# Substitutions in a nanobody against a BlaI/MecI/CopY regulator

The starting design was a nanobody with no reliably modelled position on its target, a BlaI/MecI/CopY family transcriptional regulator from Eubacteriales. All structures and changes in binding described here were predicted, and none was measured.

Target: MEDTRLGVVESRFADIIWQHEPLTSGELVKLCGEELEWKKSTTYTVLKKLCDKGIFQNQNGMVTSRISKQELHAAQSRKFVEDTFEGSLPAFIAAFATQKALSQGEIAEIRRMIDGFDEKRKR

Starting nanobody: QVQLVESGGGLVQAGGSLRLSCAASRRTSSIFVMAWFRQAPGKEREFVAKILWDFGVTTYGDSVKGRFTISRDNAEYLVYLQMDSLKPEDTAVYYCAAGPTGRGADDEEYYDYWGQGTQVTVSS

Structure prediction before any mutation:
Amino acid sequence: MEDTRLGVVESRFADIIWQHEPLTSGELVKLCGEELEWKKSTTYTVLKKLCDKGIFQNQNGMVTSRISKQELHAAQSRKFVEDTFEGSLPAFIAAFATQKALSQGEIAEIRRMIDGFDEKRKR
Amino acid sequence: QVQLVESGGGLVQAGGSLRLSCAASRRTSSIFVMAWFRQAPGKEREFVAKILWDFGVTTYGDSVKGRFTISRDNAEYLVYLQMDSLKPEDTAVYYCAAGPTGRGADDEEYYDYWGQGTQVTVSS
Repeated sequence: MEDTRLGVVESRFADIIWQHEPLTSGELVKLCGEELEWKKSTTYTVLKKLCDKGIFQNQNGMVTSRISKQELHAAQSRKFVEDTFEGSLPAFIAAFATQKALSQGEIAEIRRMIDGFDEKRKR
Repeated sequence: QVQLVESGGGLVQAGGSLRLSCAASRRTSSIFVMAWFRQAPGKEREFVAKILWDFGVTTYGDSVKGRFTISRDNAEYLVYLQMDSLKPEDTAVYYCAAGPTGRGADDEEYYDYWGQGTQVTVSS
């Protein structure tokens, strides 16, 4: 269960579940028909795929998440940094900032986050 | 049924380190998250750390963040709690727990399996 990637369409599907859970598989089919124009068979196929990945579960027709959206994003981010930047978060940030300027608001927020970690490490 | 067995507890001086281990008797699909909780004398059981087994995502309680590290063994049935920079306030019985979902997993209600606990005592 190490593949954390979701395609664009799978991400939209996942958001429907995270926004409406707990819900029946029938309710999910209806929502996917309305929002994604999916047939019932498509909804069940993708649901099974994401359940097999451990992201969601279907227990007797009741669909819930096993991992939050935030937790999945954390796993995706960590794997990307590990695979591409040899686990170096500074290297990733440097590469990102070189290609896209960080806004003043983004810089302030990142600084606040880093300061929070340092305060927890102090004894 | 899954049985969890903790080990590694003991007496240590403030500033010292200990490593707790939790062994699960078998792996099942109902073990999606494993966690450590602790209960100090006269206090309610408190969340310490969790790990989402297949995803490797970890979460820590505020009082231990930066000092404790939860990890899993390559053997897939072991979870560790590395406790560094120990304080007298860390004195407690530490419990290993396992459950089927990461949702609400800092709440003990979401864990189906519990160990018997191991005592950690940090002397000043």

Numbering runs sequentially along each chain, without an antibody scheme. Each mutant was made from, and compared with, the working design, the best up to that point.

## S29Q + L52Y + V57A

With S29Q + L52Y + V57A, the modelled interaction got weaker. A CDR1 serine became a longer amide, while CDR2 gained an aromatic ring and lost a branched side chain. Neither version docked convincingly, so no contact explained the decline.

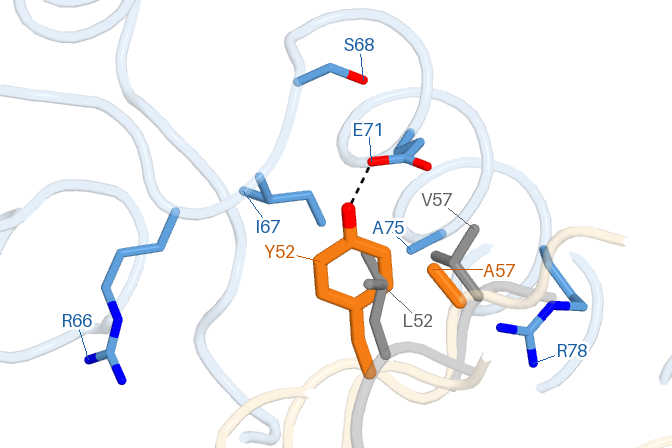
L52Y and V57A with target Ile67, Glu71 and Ala75, with old side chains gray, new ones orange and target residues blue. These views use one predicted model apiece and draw its polar contacts as dashes; the discussion ignores those that don't recur across predictions.

## T101I

T101I was predicted to be deleterious. It exchanged a CDR3 hydroxyl for hydrocarbon while keeping the branched shape, but the nanobody remained unplaced and the cause was unclear.

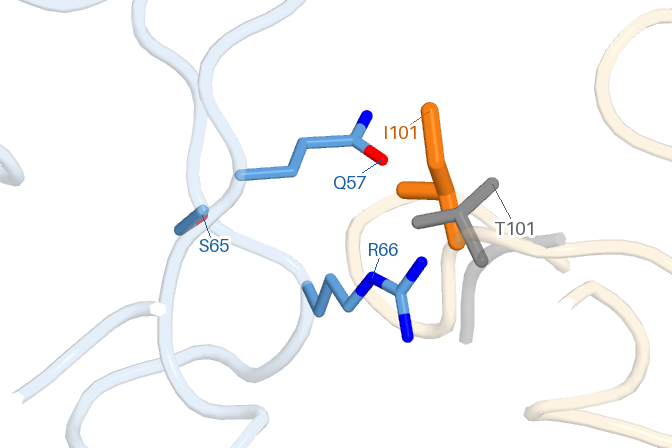
T101I with target Gln57, Ser65 and Arg66.

## L52M + G56E + R103H

The mutant L52M + G56E + R103H was inferior by the score. CDR2 acquired a flexible methionine and an acid, and CDR3 lost an arginine. Again there was no dependable interface to interpret.

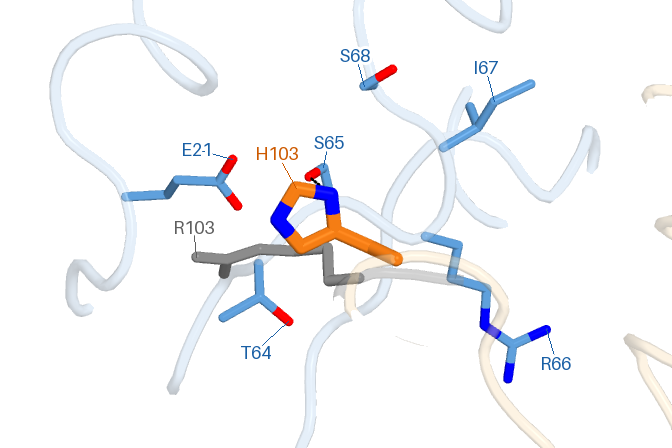
R103H with target Glu21 and Thr64 through Ser68.

## L52N + F55L + T101E

L52N + F55L + T101E also weakened the modelled interaction. It reduced the hydrophobic surface of CDR2 and added negative charge to CDR3, without settling the pose. The starting design stayed in place.

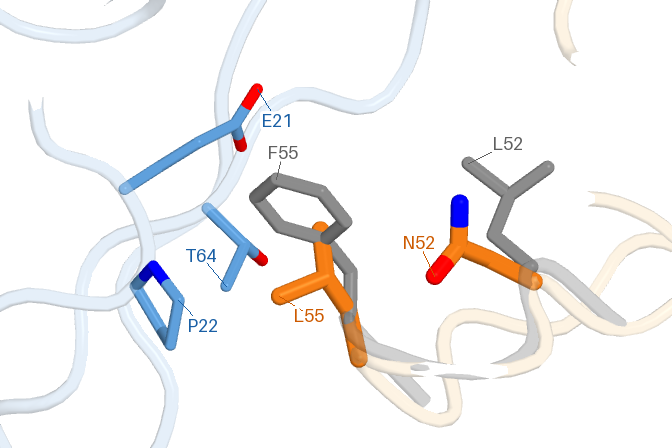
F55L and L52N with target Glu21, Pro22 and Thr64, the old binder superposed on the new pose.

## R103T

R103T was predicted to be roughly neutral and was not kept. Replacing the long, charged CDR3 side chain with a short hydroxyl-bearing one did not by itself define a binding position.

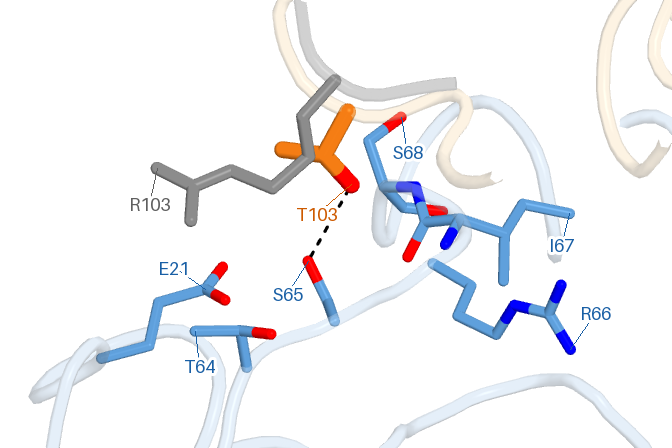
R103T with target Glu21, Ser65 and Arg66.

## F32Y + D54K + R103T

F32Y + D54K + R103T made the modelled interaction stronger and became the working design. A credible pose now appeared. In CDR1, Tyr32 hydrogen-bonded to the backbone of target Gly54 and lay against that residue and Arg66. In CDR2, Lys54 rested on target Lys53 and Gly54.

In CDR3, Thr103 hydrogen-bonded to target Ser65 and the backbone of Ile67 and Ser68, and paired main chain to main chain with Arg66. A short polar residue plausibly suited this close approach to the end of a strand and the following loop. Since R103T alone had changed little, the gain apparently needed at least one of the other substitutions.

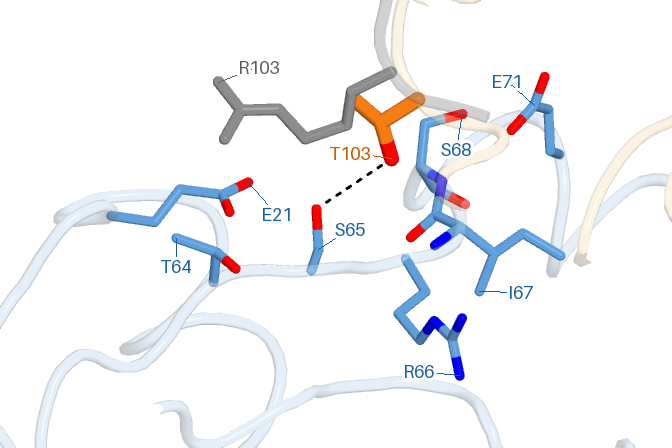
R103T with target Ser65, Arg66, Ile67 and Ser68.

## S29N + Y32P + F55N

S29N + Y32P + F55N was predicted to be strongly deleterious, and the defined pose disappeared. Binder Ser29 had only grazed target Arg66, but proline removed the ring and hydroxyl of Tyr32. Asparagine replaced Phe55, which had nestled against target Thr4, Gly54 and Ile67. Either aromatic loss could have been responsible.

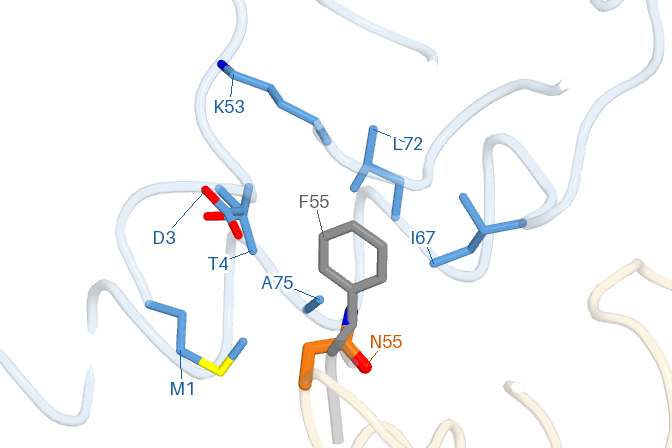
F55N with target Thr4, Ile67 and Ala75, the mutant superposed on the earlier pose.

## Y32Q + T103W

The modelled interaction became much weaker with Y32Q + T103W, and docking was again uncertain. Glutamine could still hydrogen-bond but offered no flat ring to target Gly54 and Arg66. Tryptophan may have been too bulky for the backbone approach that Thr103 had made.

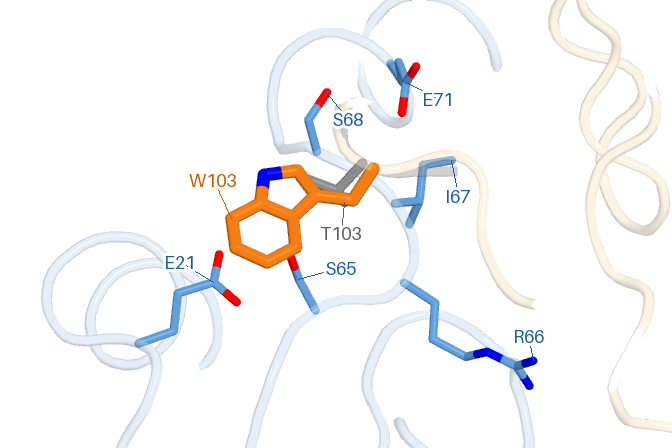
T103W with target Ser65 through Ser68, the mutant superposed on the earlier pose.

## K54N + F55L + P100H

K54N + F55L + P100H was far inferior by the score and had no trustworthy pose. It shortened the CDR2 side chain lying on target Lys53 and removed the neighbouring phenyl ring. Binder Pro100 had hydrogen-bonded to target Arg66 through its backbone, so histidine may have loosened a useful CDR3 conformation.

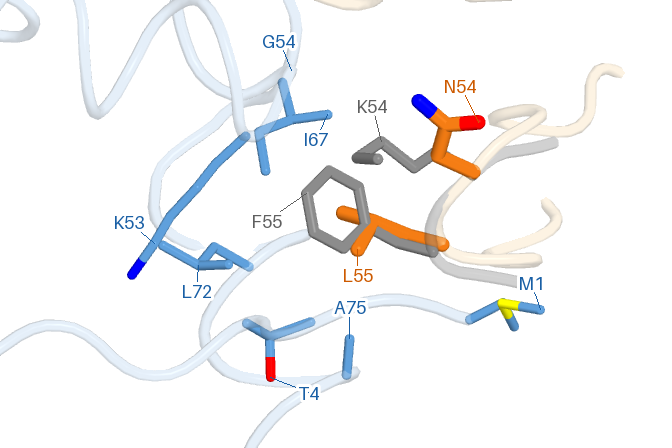
F55L and K54N with target Thr4, Lys53, Gly54 and Ile67.

## S29E + Y32M

A large predicted weakening followed S29E + Y32M. An acid near target Arg66 might have seemed attractive, yet the nanobody lost its placement. Methionine could not reproduce tyrosine's hydrogen bond to target Gly54, a likely but unisolated cause.

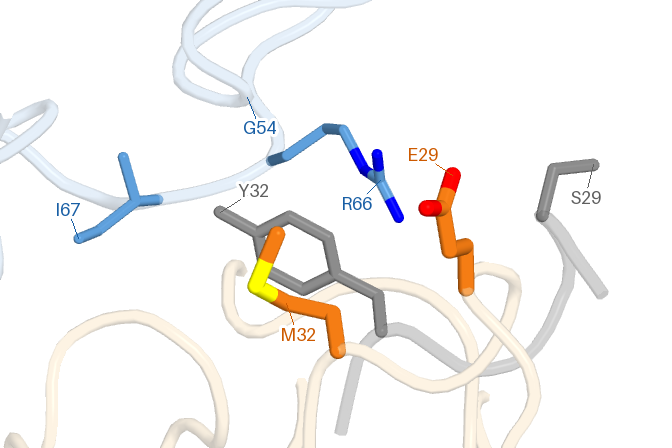
Y32M and S29E with target Gly54, Arg66 and Ile67.

## D106Y

D106Y was predicted to be beneficial and was carried forward. Asp106 in CDR3 had made no consistent contact, and tyrosine only brushed target Glu71. Elsewhere, binder Leu52 gained packing against Glu71, and Thr103 against target Ser68. Removing a negative charge near that glutamate may have let the loops settle closer, perhaps mattering more than the ring itself.

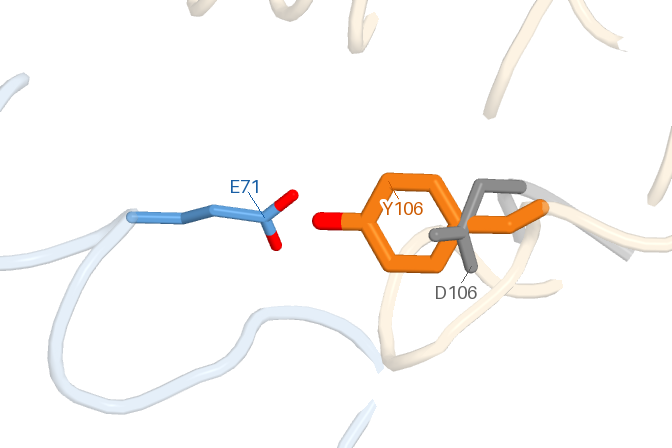
D106Y with target Glu71, the old binder superposed on the new pose.

## L52M + F55Y + T59Y

Against the updated working design, L52M + F55Y + T59Y was markedly inferior by the score, with no secure pose. Leu52 had packed against target Ile67 and Glu71, Phe55 against Thr4, Gly54 and Ile67, and Thr59 had just reached Glu71. The first two substitutions were conservative, which might indicate a tight fit, although the added bulk at 59 could also have been responsible.

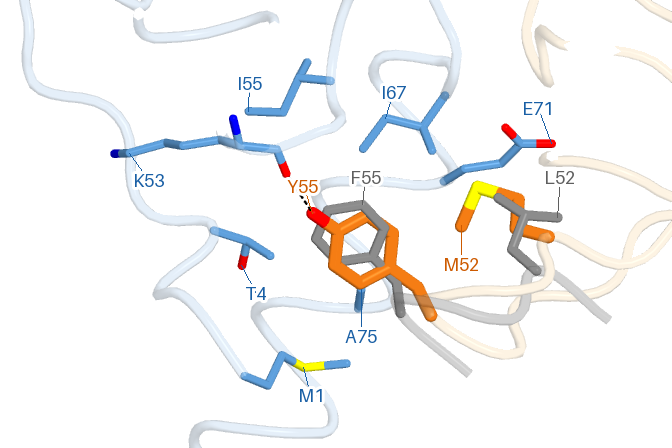
F55Y and L52M with target Thr4, Ile67, Glu71 and Ala75.

## F55T + Y106R

F55T + Y106R greatly weakened the modelled interaction and left the nanobody without a clear position. Threonine was probably too small to cover the patch under Phe55. Arginine could in principle have paired with target Glu71, but any such benefit did not rescue the mutant.

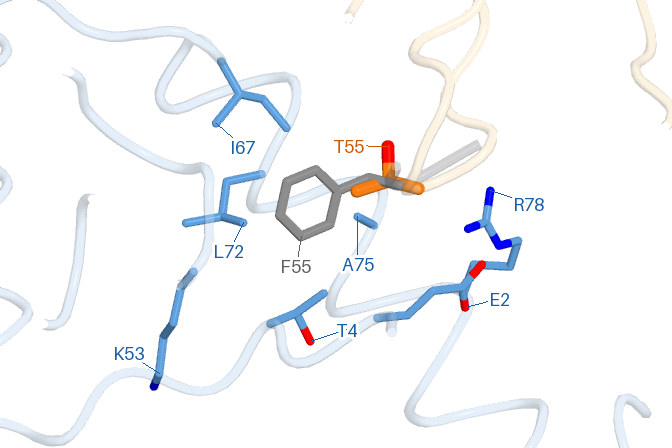
F55T with target Thr4, Ile67 and Ala75, the mutant superposed on the earlier pose.

## Y32D + G56D

The pair Y32D + G56D was predicted to be highly deleterious. Tyr32 had bonded to target Gly54 and leaned on Arg66, while Gly56 had skimmed target Arg78. Despite those nearby arginines, the aspartates gave no convincing complex. Charge apparently could not make up for the lost ring, the lost glycine flexibility, or both.

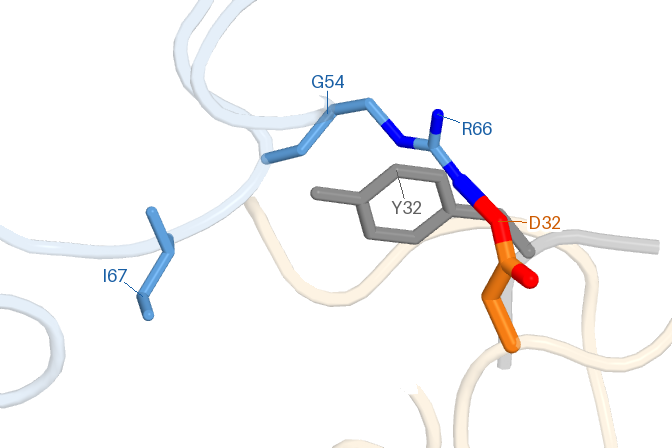
Y32D with target Gly54, Arg66 and Ile67.

## L52R + P100D + T103W

With L52R + P100D + T103W, the modelled interaction got far weaker and the pose was lost. Arginine put a charge where leucine had met target Ile67 and Glu71. The other substitutions replaced CDR3 residues that both hydrogen-bonded to target Arg66, and tryptophan may again have crowded the target backbone.

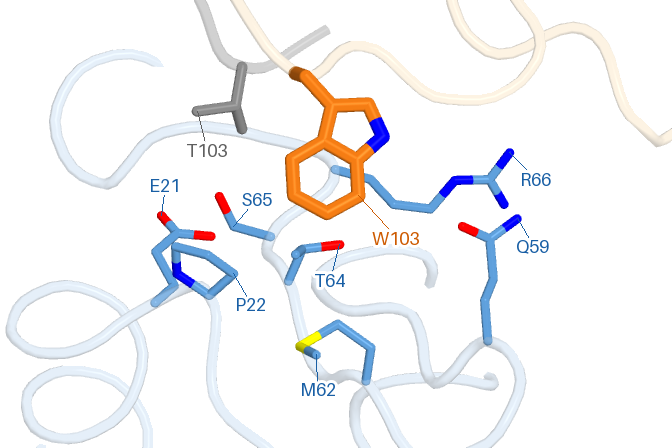
T103W with target Thr64, Ser65 and Arg66, the mutant superposed on the earlier pose.

## W53L + G56K

W53L + G56K was superior by the score and became the working design. Neither residue at 53 held a lasting target contact, and Lys56, like glycine, scarcely reached target Arg78. The differences lay between them. Binder Lys54 left target Gly54 and gained packing and a salt bridge with Asp3, which Phe55 now touched too. The substitutions may have repositioned CDR2, but their contributions could not be separated.

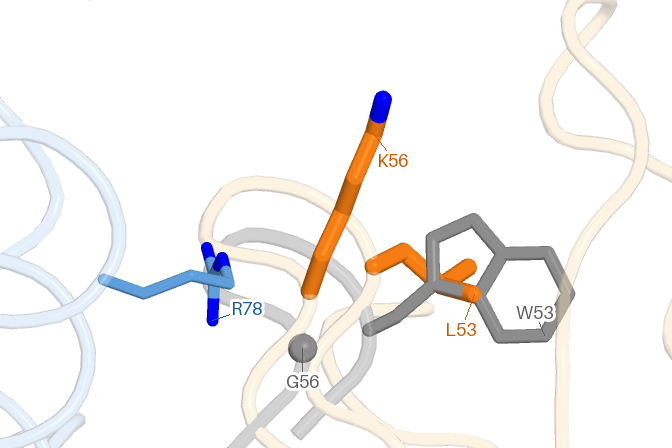
G56K and W53L with target Arg78.

## K54D + K56G + T103R

Restoring starting residues through K54D + K56G + T103R was predicted to be severely deleterious, although a pose survived. Binder Asp54 lost the salt bridge to target Asp3 and lay against the like-charged Glu2. Gly56 still only skimmed target Arg78.

Binder Arg103 formed a salt bridge with target Glu21 but gave up threonine's hydrogen bonds along Ser65 to Ser68. Binder Phe55 also lost target Asp3, and Thr101 lost Gln57 and Arg66. The new ion pair seemed a poor exchange for that network.

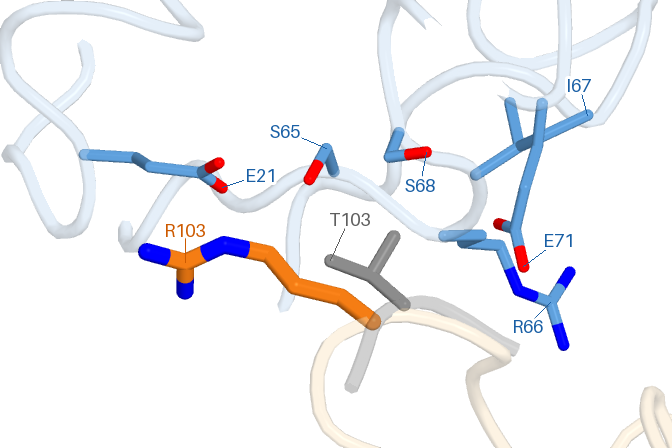
T103R with target Glu21 and Ser65 through Ser68.

## D107E

D107E left the modelled interaction essentially unchanged and was not kept. Neither acid at this CDR3 position engaged the target consistently, so the extra methylene presumably had little to affect.

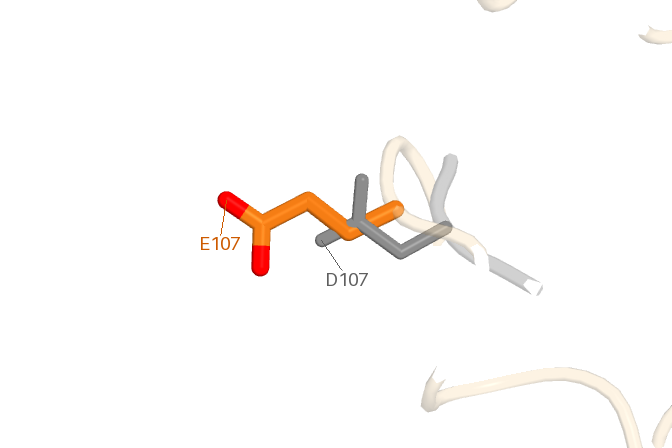
D107E, with no target residue close enough to be drawn.

## The final design and the target's preferences

The best design carried F32Y + W53L + D54K + G56K + R103T + D106Y. It was far superior to the start by the score, though its predicted interface was only moderately certain.

Final nanobody: QVQLVESGGGLVQAGGSLRLSCAASRRTSSIYVMAWFRQAPGKEREFVAKILLKFKVTTYGDSVKGRFTISRDNAEYLVYLQMDSLKPEDTAVYYCAAGPTGTGAYDEEYYDYWGQGTQVTVSS

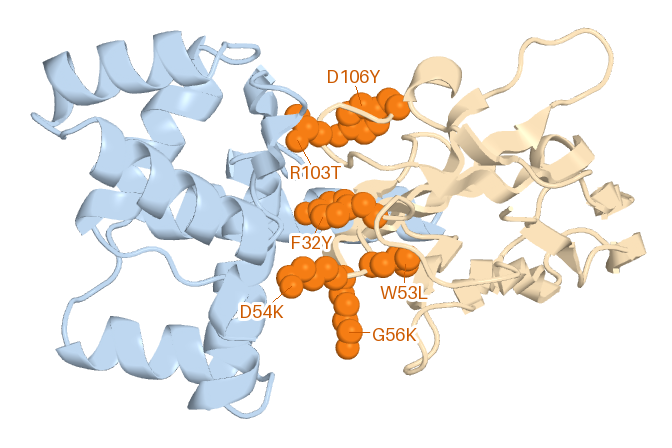
The final complex, target pale blue and binder pale orange, with side chains differing from the start as orange spheres.

The predictions favored a close fit along target Ser65 to Ser68. Binder Thr103 supplied a small polar side chain there, Ser29, Pro100 and Gly102 hydrogen-bonded through their backbones to Arg66, and Thr101 bonded to target Gln57. Tyr32 offered a ring to Arg66 and a hydrogen bond to target Gly54.

In CDR2, they favored hydrophobic Leu52, Phe55 and Val57 over the surface formed by target Thr4, Ile67, Glu71 and Ala75. Lysines at 50 and 54 complemented target Glu71 and Asp3. The framework contacts went untested: Lys87 bonded to the backbone of target Arg123, and Lys65 sat near the like-charged Lys120.

The predictions argued against acids at binder positions 54 and 106, bulky residues at 103, and replacing Tyr32, Leu52 or Phe55. Of these lessons, only the preference for tyrosine over aspartate at 106 rested on a single substitution, and the rest were inferred from combined changes.